The target is SsrA-binding protein from Actinomycetota.

Target sequence: MSEANDRTVATNRRARHAFDLLDTWEAGLVLRGSEVKSLRDAKVQITESFGRPENGEIWLLGLHISPYSMSGGEGMGHDPDRPRKLLLHRAEIRRITERMNLEGLSLIPLRLYFKAGHAKVEIALARGRKLHDKRQALARREADREADRAMARGRRR

Starting binder sequence: EEEFSEEERAEIAEMFYKLFKTAAKEIKRLAKKGGSKETKKQIKQLKEFARFSKNGYKELISQ

In silico complex, binder last:
Amino acid sequence: MSEANDRTVATNRRARHAFDLLDTWEAGLVLRGSEVKSLRDAKVQITESFGRPENGEIWLLGLHISPYSMSGGEGMGHDPDRPRKLLLHRAEIRRITERMNLEGLSLIPLRLYFKAGHAKVEIALARGRKLHDKRQALARREADREADRAMARGRRR
Amino acid sequence: EEEFSEEERAEIAEMFYKLFKTAAKEIKRLAKKGGSKETKKQIKQLKEFARFSKNGYKELISQ
Repeated sequence: MSEANDRTVATNRRARHAFDLLDTWEAGLVLRGSEVKSLRDAKVQITESFGRPENGEIWLLGLHISPYSMSGGEGMGHDPDRPRKLLLHRAEIRRITERMNLEGLSLIPLRLYFKAGHAKVEIALARGRKLHDKRQALARREADREADRAMARGRRR
Repeated sequence: EEEFSEEERAEIAEMFYKLFKTAAKEIKRLAKKGGSKETKKQIKQLKEFARFSKNGYKELISQ
């Protein structure tokens, strides 16, 4: 993960709370001109996105890049939610895909940034984690009690 | 020892909800492509991710 001279556009601050983050990679991001302009204005939502392998490539789904309304007709046409291909070395694609399949892992973007004028995304293999155990335990017990009370009402004794 | 503020809970819950919606949309797309073995495998993996996301959401909104 490089901090020097990079311009961060978006950070997935919530990822570390919901996932145990494992290996990471830097990937390029295939964008249209209007999408690049929107990114430079930080008009992007990264926290709802995840990566998925398909047809020997890795695609980032749910990445929302707002339309750039000032770009004229051609820029007005990009689908803000279109899947976007990640640029990775072929060996990286194979390794990521194999680990996702074998270990049941997800692929989560952590940070979107510009590096030497090129859009990059830091992606991580991720395993869902237990949320704060104390709060989860209380919520589970309350849900169980609510279900028990509903069943008791339904039977009437 | 509270690790999640109420704001953090809400943000994480929203993340889970939106991840679930994105996965559900992709599952629908793949189902229309037909029933190849690879597509069915991908749908299964997406359903597991969607279930994880929905369960995370439900746990956070219940308290």

All structures here are predicted, and every effect on binding comes from a calculation on the modelled interface, with nothing measured in the laboratory.

The first mutant combines E14R, E48K, F52Y and E59Y. In the starting binder, none of these glutamates touches the target steadily, while Phe52, on helix 2, rests against target Phe19 and Gly128. Computed binding goes up, and this mutant becomes the parent, the design that receives further substitutions. Tyr52 keeps the ring's packing and adds hydrogen bonds to the backbone of target Ala18 and Arg129. Tyr59 reaches target Leu131, His132 and Arg135, whereas the new arginine and lysine find no steady partner. The tyrosines are the likeliest contributors, although neither is tested alone.

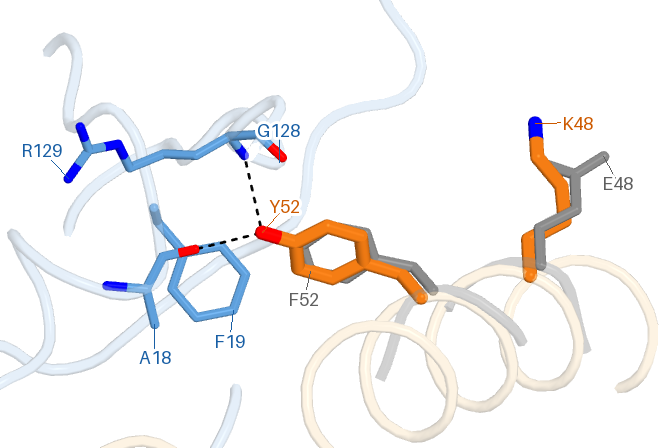
F52Y and E48K near target Ala18, Phe19, Gly128 and Arg129, with old side chains in gray, new ones in orange and target residues in blue. In every panel, a dashed line is a polar contact in that particular model; a bond that most other predictions lack is treated as absent in the text.

E11K reverses a charge on helix 1, where Glu11 lies against target Arg14 and forms a salt bridge with it. Computed binding holds about level, so the parent stays. Lys11 still leans on that arginine, now positive against positive, and binder Met15 and Thr22 lose some contacts. The salt bridge seems to contribute little, as is common for charge pairs exposed to water.

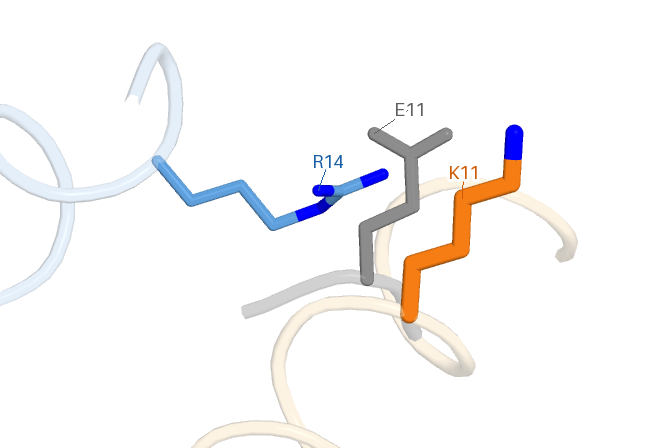
E11K beside target Arg14.

E8Q and R29H each remove a charge from helix 1. Glu8 pairs with target Arg14, and Arg29 pairs with target Glu54 while sitting near the like charge of target Arg52. Together they send computed binding down and are dropped. Neither new residue holds a steady contact, and binder Phe16 leaves target Leu131. The lost salt bridges may be responsible, but their effect cannot be separated from the lost packing.

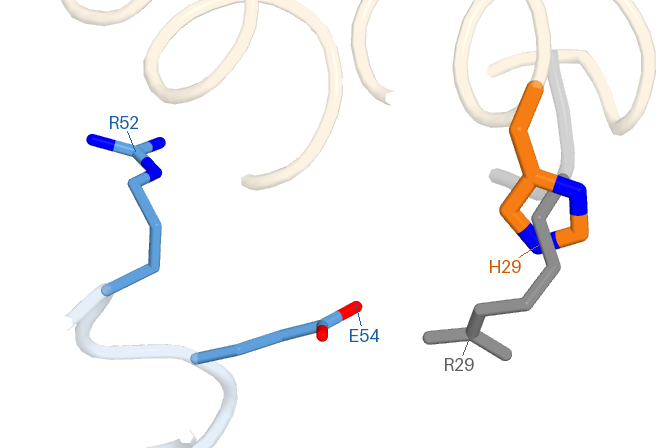
R29H with target Arg52 and Glu54.

M15V shortens a helix 1 side chain that spreads across target Arg14, Ala15, Ala18 and Phe19. Computed binding goes down, and methionine is retained. Val15 only grazes target Arg14 and Thr47. A short, branched side chain probably cannot follow this surface as flexible methionine does, and valine is also less suited to a helix.

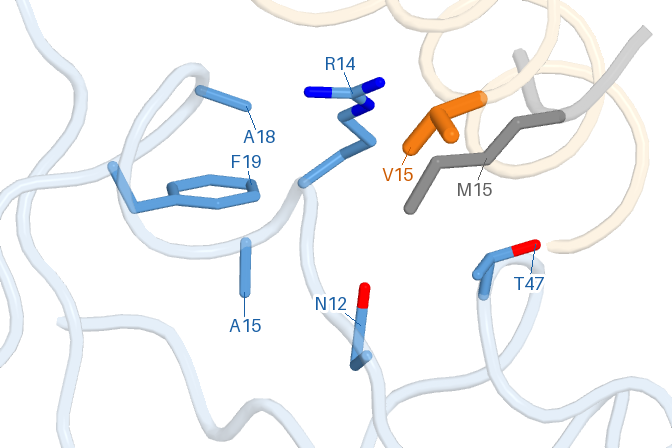
M15V among target Arg14, Ala15, Ala18, Phe19 and Thr47.

The next mutant pairs M15A, at that same position, with F49Q. Phe49 projects from helix 2 onto a largely hydrophobic patch formed by target Phe19, Phe50, Ser106 and Ile108. Computed binding goes down sharply, and the pair is discarded. The complex cannot be modelled reliably, so there are no new contacts to inspect. Removing nonpolar surface from both helices is a plausible cause.

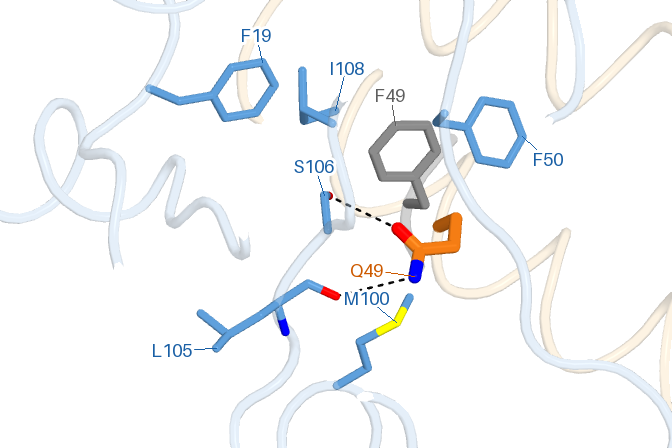
F49Q at the patch around target Phe19, Phe50, Ser106 and Ile108.

Q42T replaces a helix 2 glutamine that hydrogen-bonds to target Arg52. With this single substitution computed binding goes up, giving a new parent. Thr42 lies against that arginine and hydrogen-bonds to the backbone of target Pro53. Binder Gln45 gains a hydrogen bond to the backbone of target Leu105, and binder Tyr52 settles against target Arg129, while Glu11 and Met15 on helix 1 give up some packing. The compact polar side chain may let helix 2 sit more snugly.

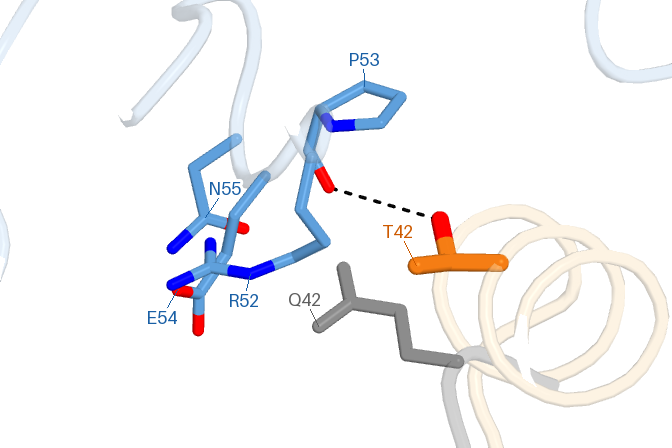
Q42T alongside target Arg52, Pro53, Glu54 and Asn55.

L19F enlarges a helix 1 residue that touches target Phe19, Glu48 and Ser49. Computed binding hardly moves, and the leucine remains. The new ring keeps those neighbours and reaches target Phe50 too, but binder Ala23 loses Phe50 and binder Phe49 loses target Ile108. The extra bulk appears to trade one contact for others.

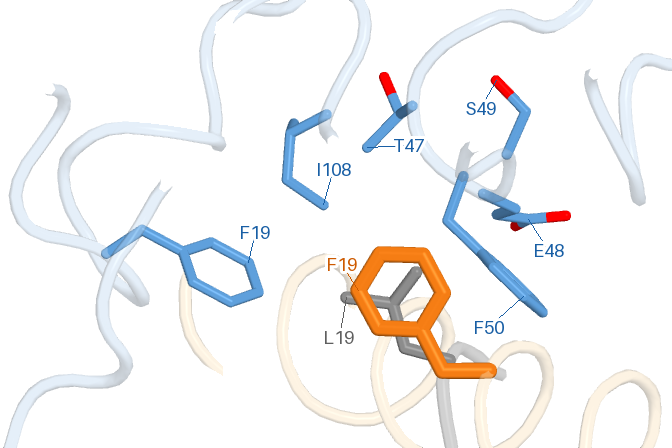
L19F near target Phe19, Glu48, Ser49 and Phe50.

E8Y, T22M, T42Q and Y59M arrive together. In the parent, Glu8 brushes target Arg14, Thr22 covers target Phe50 and Leu61, Thr42 meets target Arg52 and Pro53, and Tyr59 rests on target Leu131 and Arg135. The result is a large fall in computed binding, and none is kept. Tyr8 gains contacts with target Arg14 and His17, but Met22 exchanges Leu61 for target Gly62, and Met59 retains only Arg135. Poorer coverage of the target leucines may contribute, as may undoing Q42T. Gln42 bonds to both Arg52 and the Pro53 backbone here, so that backbone bond alone may not explain threonine's advantage.

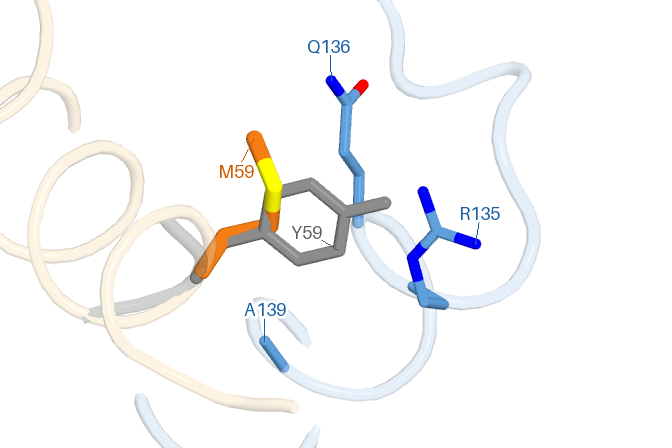
Y59M near target Arg135, Gln136 and Ala139, with the old binder laid onto the new pose.

L30I and T42M alter neighbouring parts of the interface. Leu30, on helix 1, is in marginal contact with target Arg52 and Glu54, and Thr42 holds its hydrogen bond to the target's Pro53 backbone. Computed binding goes down, leaving the parent in place. The binder shifts position, with Ile30 against Arg52 and Met42 against Glu54. Methionine has no hydroxyl to replace threonine's, and its length may displace the helix, though Ile30 could share the blame.

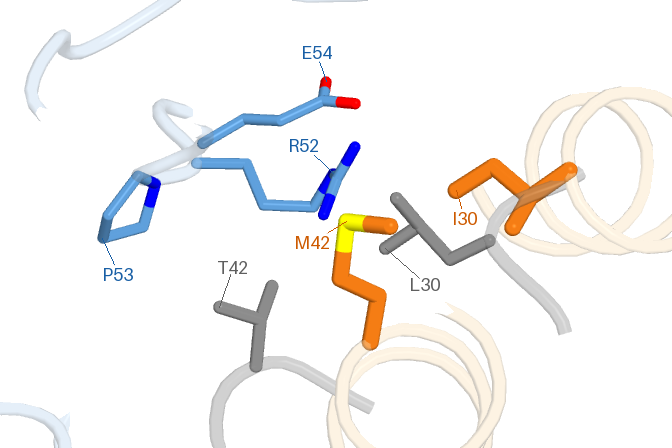
T42M and L30I with target Arg52, Pro53 and Glu54.

I12L and E26D are conservative substitutions on helix 1. Ile12 contacts target Arg14 and His17. Glu26 lies against target Leu61 and forms a salt bridge with target Arg52, but also approaches the negative charge of target Glu54. Computed binding goes up, and both pass into the new parent. Leu12 touches the same residues as before. Asp26 keeps the salt bridge and the Leu61 contact without crowding Glu54, and binder Lys48 gains a hydrogen bond to the backbone of target Gly104. Relief of charge repulsion is a reasonable explanation, although leucine's preference for helices may also help.

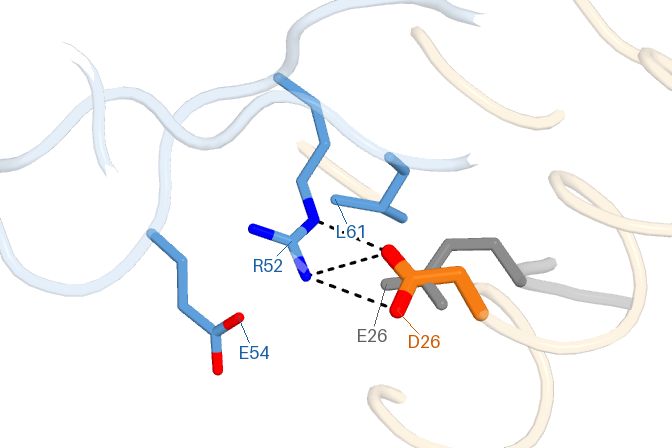
E26D among target Arg52, Glu54 and Leu61.

E3D shortens an acidic residue in the binder's N-terminal loop, where Glu3 forms a salt bridge with target Arg135. Computed binding is essentially unchanged, and the substitution is not adopted. Asp3 loses the bridge and merely skims target Lys134, suggesting that this peripheral charge pair matters little.

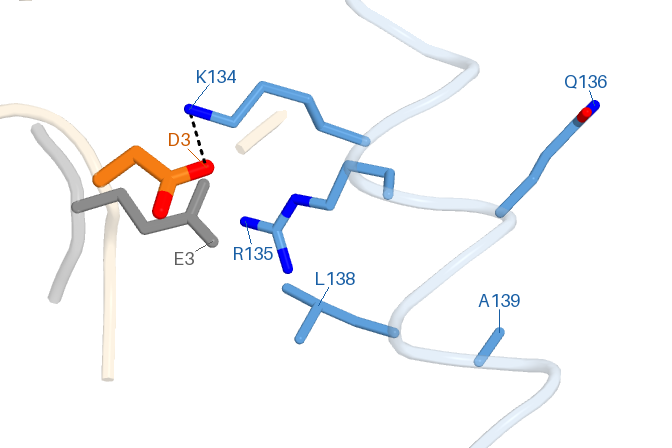
E3D near target Lys134 and Arg135.

K18I puts a hydrophobic residue on helix 1 in place of a lysine that leans on target Glu48. There is no clear change in computed binding, so Lys18 stays. Ile18 rests on the same glutamate, and binder Met15 now touches it too. The lysine's positive charge appears dispensable here.

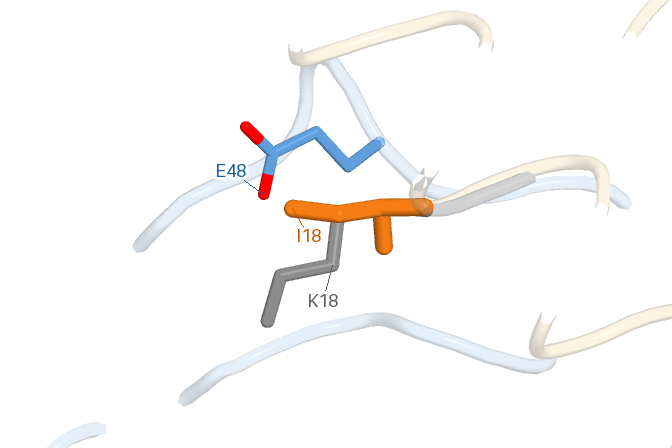
K18I beside target Glu48.

Another mutant carries E8N, R14L, F16Y and F49W. Binder Glu8 and Arg14 only brush target Arg14 and Glu48, respectively. Binder Phe16 packs against target Ala18 and Leu131, and Phe49 occupies its hydrophobic patch. Computed binding goes down steeply, and the set is rejected. No trustworthy complex emerges. Tryptophan may be too large for the patch, or the hydroxyl of Tyr16 may be poorly accommodated, but these possibilities remain unresolved.

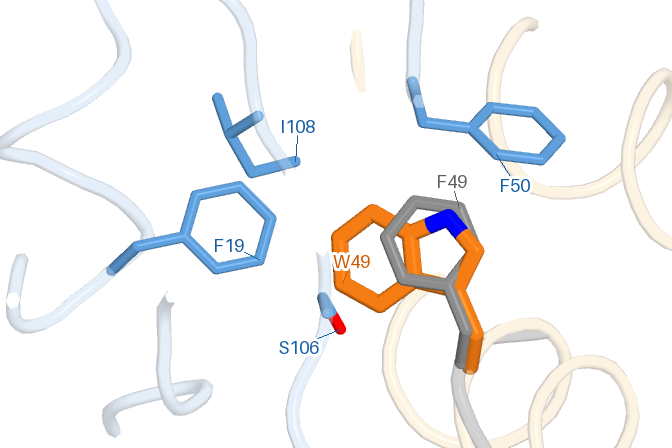
F49W near target Phe19, Phe50, Ser106 and Ile108, with the mutant laid onto the parent's pose.

F4L, R14L, D26E and F49M are combined next. Phe4, in the N-terminal loop, touches target His17, and binder Arg14 has only its faint contact with target Glu48. Asp26 pairs with target Arg52, and Phe49 spans its patch. Computed binding goes down by a wide margin, so the parent stands. Leu4 keeps His17, Leu14 has no steady partner, and Glu26 again approaches target Glu54. Met49 reaches target Phe19 and Phe50 but misses Ser106 and Ile108. Incomplete filling of the patch and renewed repulsion could both contribute.

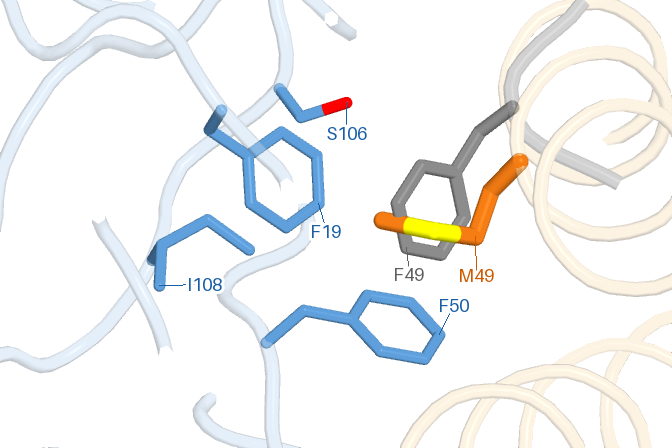
F49M with target Phe19, Phe50, Ser106 and Ile108.

F49V and G56I both lie on helix 2, replacing the ring on that patch and a glycine that just reaches target Leu131. Computed binding goes far down, and neither is carried forward. The binder's placement is too uncertain to assign contacts. Valine probably leaves the patch underfilled, while isoleucine may crowd a spot where glycine needs almost no room.

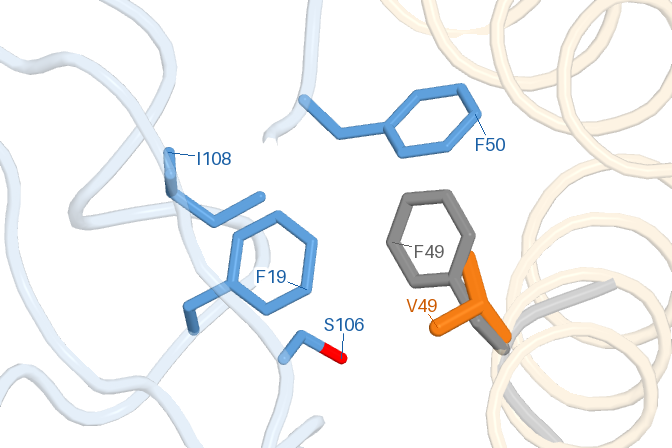
F49V near target Phe19, Phe50, Ser106 and Ile108, with the mutant superimposed on the parent's pose.

F4L now appears alone, replacing the ring that touches target His17. Computed binding stays about where it was, and the parent keeps Phe4. Leu4 makes the same contact, so an aromatic ring seems unnecessary. This also suggests that the large loss in the earlier mutant containing F4L came from the other substitutions.

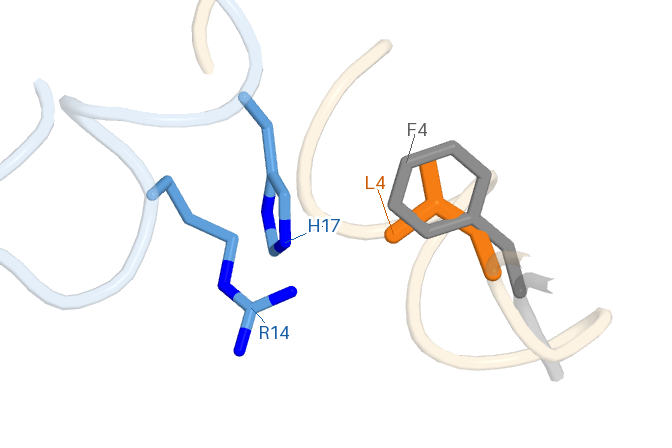
F4L near target Arg14 and His17, with the old binder laid onto the new pose.

E3I, D26E, K48S and Y52L each replace a residue with a polar contact. Glu3 and Asp26 pair with target Arg135 and Arg52, respectively. Lys48 bonds to the backbone of target Gly104, and Tyr52 to that of target Ala18 and Arg129. Computed binding goes down, and the mutant is set aside. Ile3 scarcely reaches Arg135, Glu26 returns to the vicinity of target Glu54, and Ser48 has no steady contact. Leu52 still covers target Phe19 and Gly128 but has no hydroxyl to offer. The lost backbone bonds and restored repulsion are the likelier causes, since losing the Glu3 salt bridge was tolerated before.

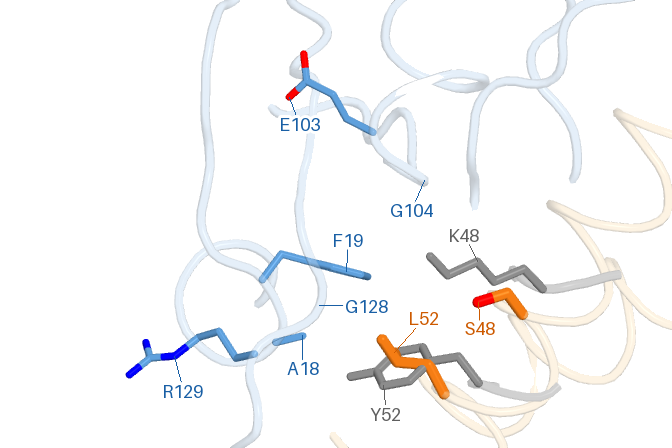
Y52L and K48S near target Ala18, Phe19, Gly104, Gly128 and Arg129.

L19R introduces a charge where binder Leu19 sits against target Glu48 and Ser49. Computed binding goes down heavily, and leucine is kept. No dependable complex is predicted. Despite the nearby glutamate, this site takes leucine or phenylalanine about equally well, so it probably needs nonpolar packing and cannot easily bury a charge.

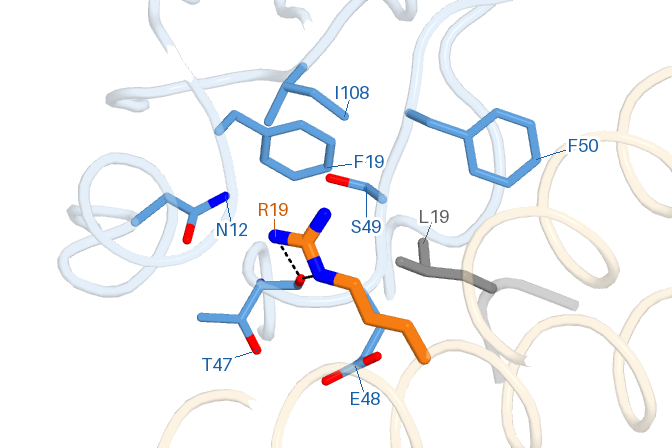
L19R among target Phe19, Glu48, Ser49, Phe50 and Ile108.

The best design overall is therefore the current parent, carrying I12L, E14R, E26D, Q42T, E48K, F52Y and E59Y. Its interface is modelled with confidence, and its computed binding is far above that of the starting binder.

Final binder sequence: EEEFSEEERAELARMFYKLFKTAAKDIKRLAKKGGSKETKKTIKQLKKFARYSKNGYKYLISQ

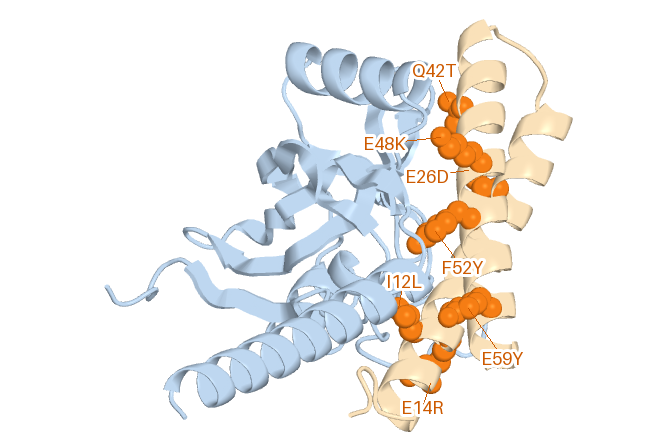
The whole final complex, with the target in pale blue, the binder in pale orange and side chains that differ from the start as orange spheres.

The predictions favor a binder that covers the surface around target Phe19, Phe50 and Ile108 with Phe49, supported nearby by a nonpolar residue at binder position 19. Every mutant replacing Phe49 shows much lower computed binding, although each carries other substitutions too. Around this core, the favored design uses Tyr52 for both packing and backbone hydrogen bonds, and Phe16 and Tyr59 to cover target Leu131. Near target Arg52, Pro53 and Glu54, short polar side chains fare best: threonine at binder position 42, the only gain shown by a lone substitution, and aspartate at 26, which reaches the arginine while avoiding the glutamate.

Binder positions 3, 4, 11 and 18 tolerate the single substitutions tried. The predictions argue against arginine at binder position 19, valine in place of Met15 and longer side chains at 42, and more tentatively against glutamate at 26 or any departure from phenylalanine at 49.